Biochemist: Which surface of the target, a bacterial isochorismatase hydrolase, does this 94-residue minibinder cover?

Target sequence: MLQPQECVLVIVDVQGKLATLMHQAEELETRLTTLVKAAELFEIPVVWLEQLPEKLGATSPALAELLTPHYQPIPKAHFSGWHAEPFRQALQQYGRPKVLLAGIETHICVYQTCRDLLDNEYEVHLVTDAVSSRTEANKRLGCEMMTQHGALLTNCESLLFELQAEASGDRFRALLKLIK

Starting binder: SDEKRLRRLREKFREAVERARNGGESEANDALGFAQRLASHIREYFERAAERGDEDAARRLEEADRELEREIAGQSPDFRERFRAYLERLRAAR

A model of the two together, with the target as the first chain:
Amino acid sequence: MLQPQECVLVIVDVQGKLATLMHQAEELETRLTTLVKAAELFEIPVVWLEQLPEKLGATSPALAELLTPHYQPIPKAHFSGWHAEPFRQALQQYGRPKVLLAGIETHICVYQTCRDLLDNEYEVHLVTDAVSSRTEANKRLGCEMMTQHGALLTNCESLLFELQAEASGDRFRALLKLIK
Amino acid sequence: SDEKRLRRLREKFREAVERARNGGESEANDALGFAQRLASHIREYFERAAERGDEDAARRLEEADRELEREIAGQSPDFRERFRAYLERLRAAR
């Protein structure tokens, strides 16, 4: 069972106009904001990536508002976040061996980031309802490719209940408000 | 398997330590990252062994942690301090 202190949340490239073009974009935004709020609840650190922000723009406002009190986005030019040295430094600084992976696009930047994380012996948990691509087919392909390379699948609700483990207490009540 | 993953991770850890010997801060941070991930996997391995009734699992885990500390003894004081703090964090989590 996942423990909160073992985890780090990686959010990949949830930027402006591109995010609105994703398959089920409204649901995706809901899941991503839920996931960031849950990360705060469970004291799980976040590493936040942006692809070429000078060209593709900033992270979606709803998500950025939740992240900016504590985090700054890490810009990258490679599809994989692993080639941005600040990304590797942030992961090493937190020292969390298990990555909760979310963002866009599932079959491109998320996939290539996942591959590098797995090659560097991180355990990757792909949050399947917090990833998307412009088409459902490409989302499905990306999930399949990541699983074939050793990623584990979850979704927001299953993940949050696993992290909470017990159906009692203030944290559980706060969790229920996030998923209602 | 767990044993196969541990062997692969040990190999990558030793390679990263060798690169750090002749490298800068980036190579040292990489080696520290592999050391931390190896320690986490070793702890999970022995915790599962204890759940299966291995009465020596706790002792073997302590021996494995000490062995890792010996393997990184040639690293900088900052490296060693950060690794020791990581091991303490793993112990406190359980």

Structural biologist: It covers a patch where helices run into loops and strands, including the acidic stretch from D119 to E123 and the region from Q92 to K98. Binder helix 2 lies across it, with further contacts from helices 1 and 4. All the structures are predictions, and every verdict on binding is computed from them rather than measured. Each candidate is made from the best design so far, which we call the template.

Biochemist: What does L32K do in binder helix 2?

Structural biologist: Predicted binding is reduced. The leucine rests against target Q92, and a charged lysine may suit that contact less well, though the candidate's placement is too uncertain to tell. The template keeps L32.

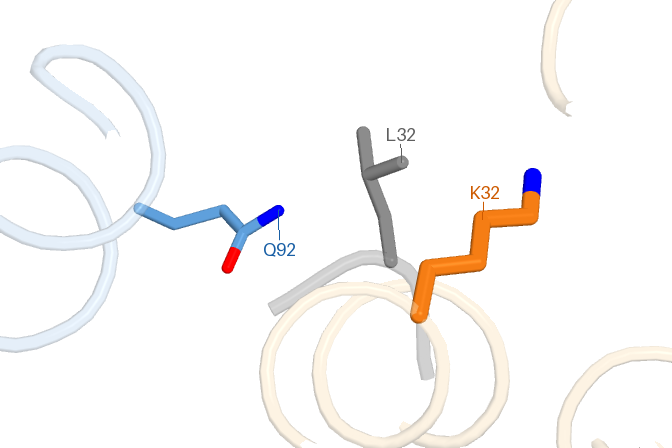
L32K beside target Q92, with the old side chain gray, the new one orange and target residues blue. In every panel, a dashed line is a polar contact in that particular model; only those that persist from model to model count as bonds in the text.

Biochemist: How about R37E together with Y86G?

Structural biologist: That candidate is predicted to bind much more weakly. In the template, R37 on helix 2 hydrogen-bonds to the target's N120 backbone and to Y122, while Y86 on helix 4 lies against target G95 and bonds to its backbone. No reliable arrangement emerges afterward. Reversing a charge near an acidic stretch and removing an aromatic ring could both hurt, but their effects cannot be separated.

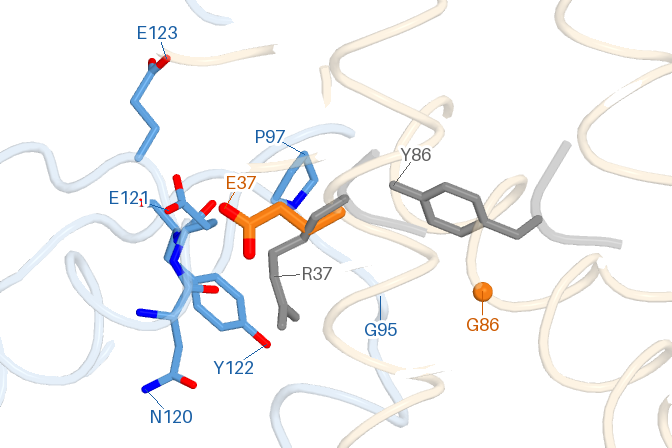
R37E and Y86G, laid onto the template's pose, with target G95, P97, N120 and Y122.

Biochemist: And G33L, in helix 2?

Structural biologist: Predicted binding is greatly reduced. The glycine only grazes target Q92, and the leucine version has no dependable placement. My inference is that the helix passes too close to the target here to fit a bulky side chain.

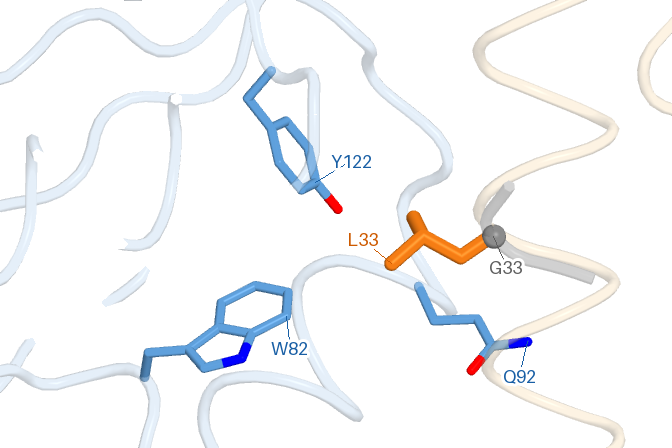
G33L with target W82, Q92 and Y122.

Biochemist: What happens a turn earlier, with N29S?

Structural biologist: Predicted binding is essentially unchanged. Asparagine and serine both just brush target Q92. Elsewhere, binder R82 loses its hydrogen bond to Q92 and binder Y86 its bond to the target's G95 backbone, without evident cost. The starting design remains the template.

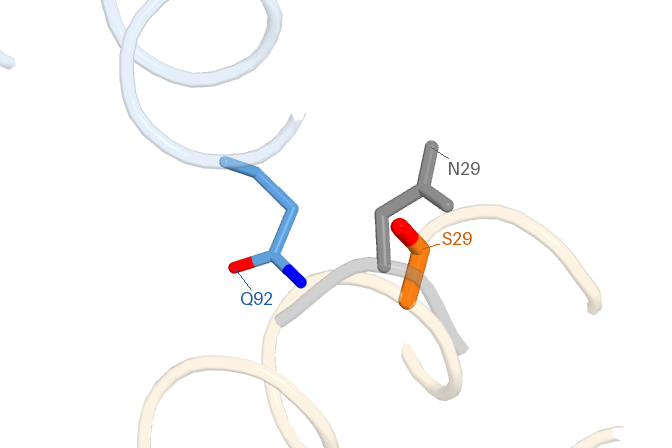
N29S next to target Q92.

Biochemist: In helix 4, what comes of pairing R82W with R89I?

Structural biologist: Much weaker binding is predicted. Binder R82 hydrogen-bonds to target Q92, whereas binder R89 sits near the like charge of target R96. Removing that repulsion might seem helpful, but the pair cannot be positioned with confidence, so neither change can be judged alone.

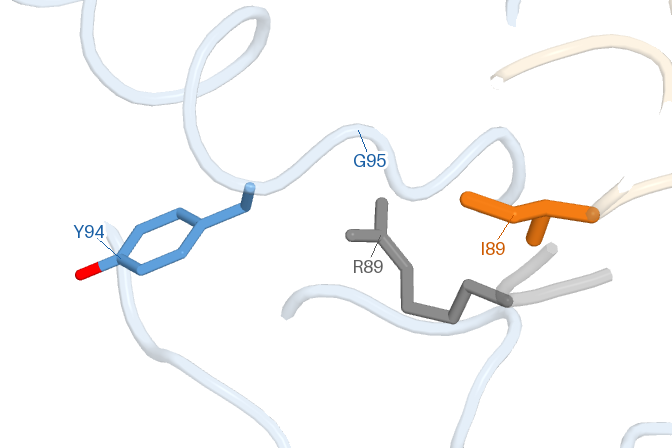
R89I with target Y94 and G95.

Biochemist: What about R8K, in helix 1?

Structural biologist: It is predicted to bind more weakly. Binder R8 forms a salt bridge with target E121, and with lysine the docking becomes uncertain. Since the charge is retained, arginine's reach or its broader hydrogen-bonding group may matter.

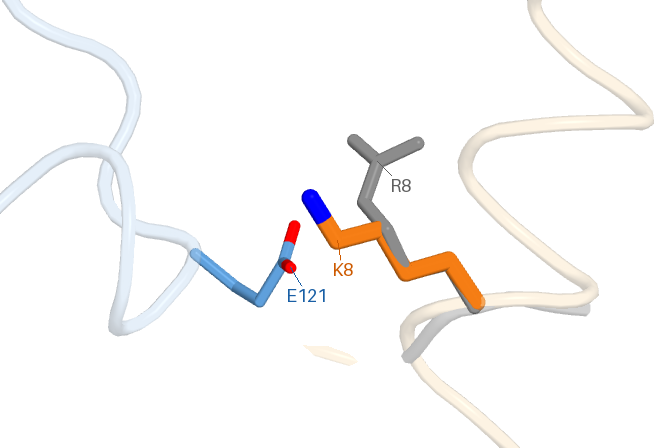
R8K beside target E121.

Biochemist: And R8W at the same position?

Structural biologist: Here predicted binding is sharply reduced. Tryptophan cannot form the salt bridge to target E121, and no trustworthy complex shows what it does instead. Losing the charge while adding bulk plausibly explains why it fares worse than lysine.

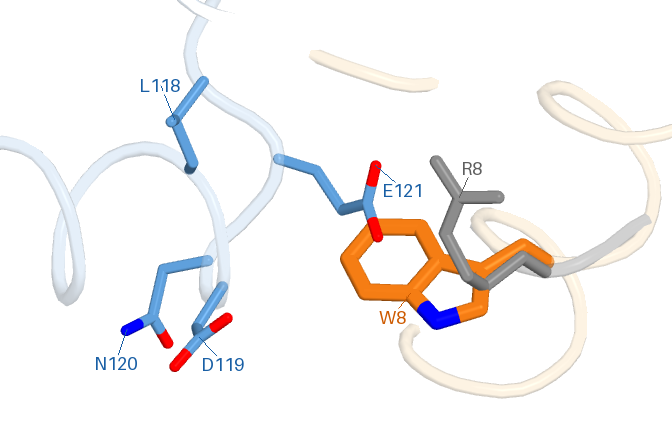
R8W, overlaid on the template's pose, with target L118, D119, N120 and E121.

Biochemist: Suppose R8H is combined with S26Y?

Structural biologist: The combination is predicted to bind far more weakly. Histidine is shorter than arginine and mostly neutral, so it probably pairs poorly with target E121. However, S26 on binder helix 2, which skims target E85, also becomes much larger. With the binding geometry unresolved, either could contribute, and the template stays as it is.

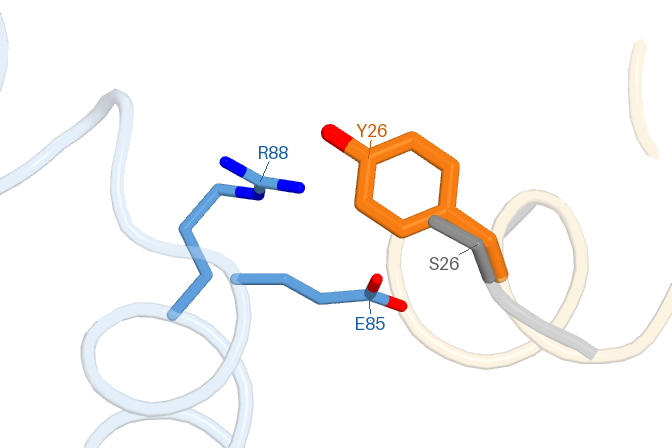
S26Y, superimposed on the template's pose, with target E85 and R88.

Biochemist: How does R82T fare on its own?

Structural biologist: Predicted binding is reduced. The arginine's hydrogen bond to target Q92 disappears, and threonine makes no consistent contact, presumably because it is too short to reach across.

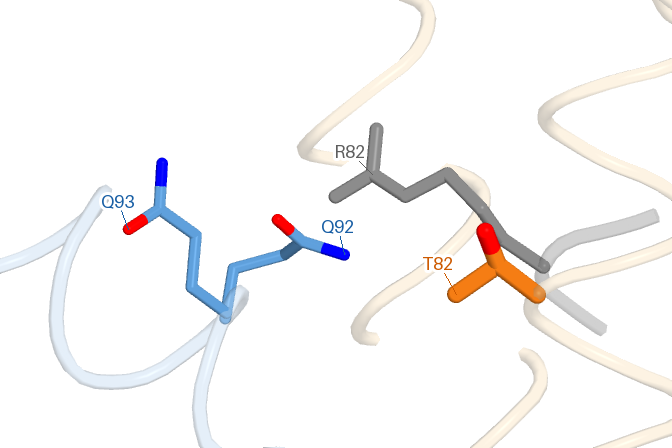
R82T with target Q92 and Q93.

Biochemist: Back in helix 2, what does F34K do?

Structural biologist: Predicted binding is greatly improved. Phenylalanine leans on target N120, whereas lysine lies along both N120 and E121 and hydrogen-bonds to the backbone of target D119. A flexible, positive side chain seems well matched to this acidic, polar stretch.

The surrounding contacts shift too. Binder R37 and L38 now pack against target E121, while binder L9 leaves it. Binder K12 loses its bond to the D119 backbone, and binder S40 its packing against target P97. This candidate becomes the template.

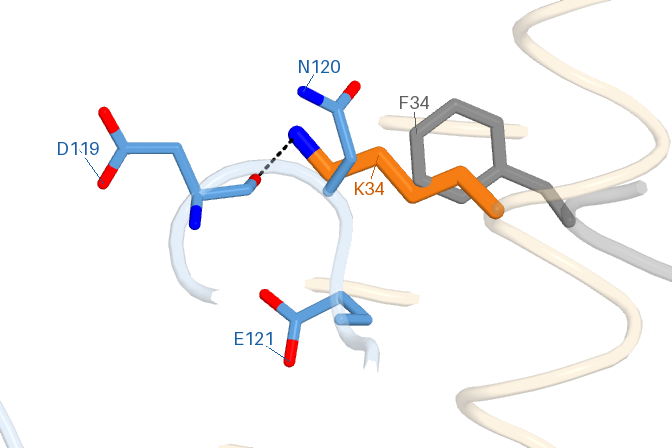
F34K with target D119, N120 and E121.

Biochemist: What about L38K, one turn along?

Structural biologist: That one is predicted to bind much more weakly. Binder L38 sits against target E121, and the lysine version finds no convincing position. Leucine may supply nonpolar packing against the glutamate's carbon chain, so a nearby acid does not automatically call for a positive charge. L38 stays.

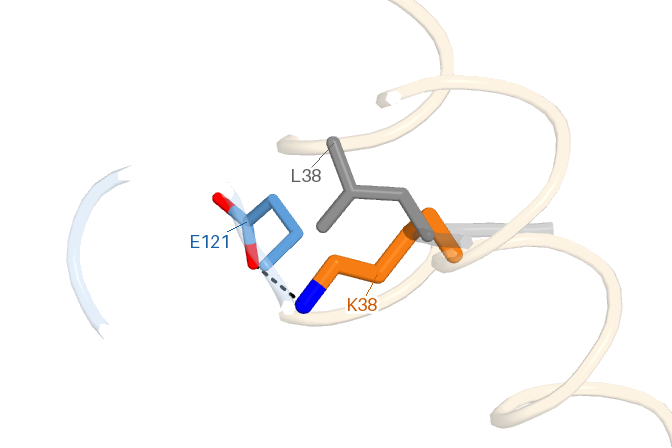
L38K beside target E121.

Biochemist: And D30E, on the same helix?

Structural biologist: It is predicted to bind more tightly. Both side chains make only glancing contact with target R88, so the contacts do not explain the gain. Glutamate's extra length might bring its charge nearer the arginine. The template now carries F34K and D30E.

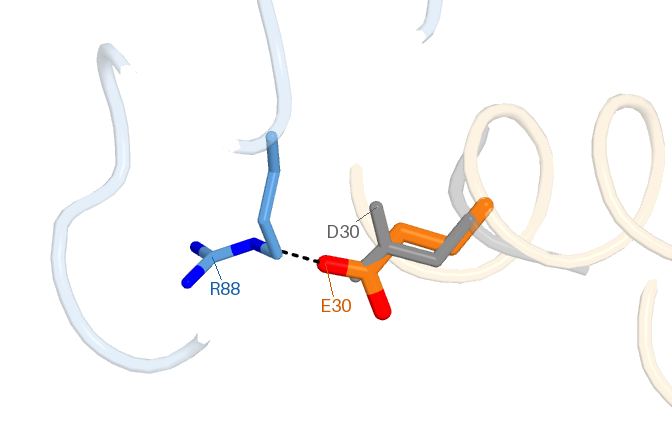
D30E next to target R88.

Biochemist: What is the result of H41W with Y86I?

Structural biologist: Predicted binding is strongly reduced. In the template, H41 on helix 2 hydrogen-bonds to the backbone of target E121, and Y86 rests on target G95. Tryptophan may crowd the first site and isoleucine may fall short at the second, but the modelled complex is too uncertain to say. Neither change is kept.

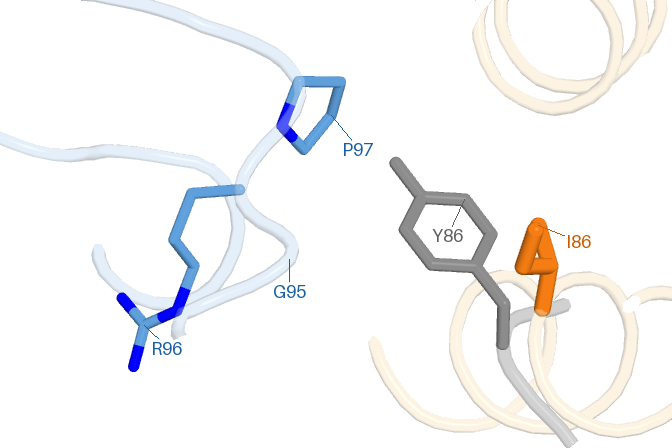
Y86I, laid onto the template's pose, with target G95, R96 and P97.

Biochemist: How about S40F with A50L, both in helix 2?

Structural biologist: Predicted binding is improved. Serine hardly reaches target P97, whereas phenylalanine nestles against target E6, P97 and K98. Binder position 50 has no lasting target contact before or after. Meanwhile, binder Y86 and A93 lose their packing against target G95 and Q5, respectively. The new ring is the likelier cause, since proline and the carbon stems of charged residues offer nonpolar surface, but the pairing does not isolate it. Both changes enter the template.

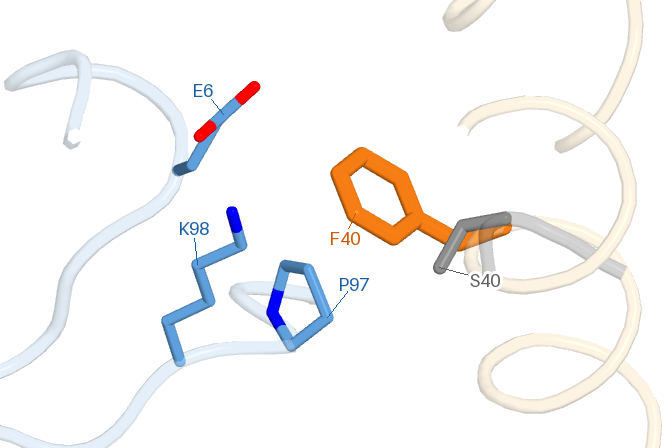
S40F with target E6, P97 and K98.

Biochemist: And R37K together with F40Y?

Structural biologist: This candidate is predicted to bind far more weakly. Lysine keeps the packing against target P97, E121 and Y122, but loses arginine's hydrogen bonds to the N120 backbone and Y122. Tyrosine keeps the ring's contacts and adds a hydrogen bond to target E6. I suspect the lost arginine bonds, although a cost from tyrosine cannot be excluded.

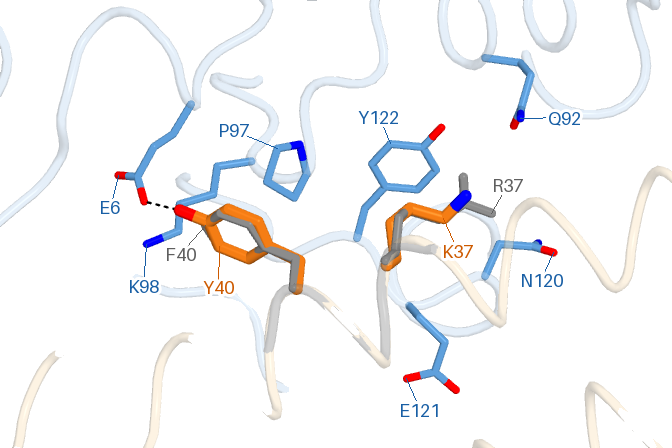
R37K and F40Y with target E6, P97, K98, N120, E121 and Y122.

Biochemist: Which design comes out best overall?

Structural biologist: The template carrying D30E, F34K, S40F and A50L. It is predicted to bind much more tightly than the starting design, and its interface is modelled with confidence.

Final binder: SDEKRLRRLREKFREAVERARNGGESEANEALGKAQRLAFHIREYFERALERGDEDAARRLEEADRELEREIAGQSPDFRERFRAYLERLRAAR

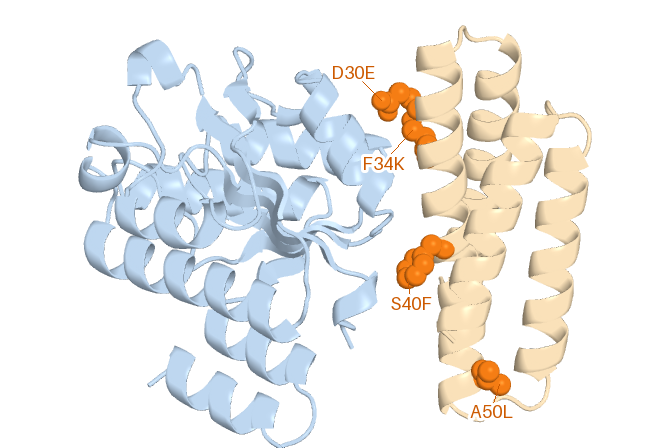
The whole final complex, with the target pale blue, the binder pale orange and side chains that differ from the start as orange spheres.

Biochemist: So what does this target want from a binder?

Structural biologist: The predictions favor an interface carried mainly by helix 2. Around target N120, E121 and Y122, they favor lysine at binder position 34, a hydrogen-bonding arginine at 37 and a nonpolar leucine at 38. Binder H41 bonds to the E121 backbone, and binder K12 forms a salt bridge with its side chain. Arginine is also preferred at binder position 8, at least in the starting design.

Toward one end of helix 2, they favor glutamate at 30, which forms a salt bridge with target R88 in the final model, while binder Q36 hydrogen-bonds to target Q92. Further along, phenylalanine at 40 appears to suit the surface around target P97. Binder E44 pairs with target K98, though it remains near the like charges of target E6 and E123, as binder R48 does near K98.

The predictions argue against bulk at binder position 33, lysine in place of leucine at 32 or 38, and shortening R82 to threonine. They also caution against treating lysine as interchangeable with arginine, because on this surface a side chain's reach and hydrogen bonds seem to matter alongside its charge.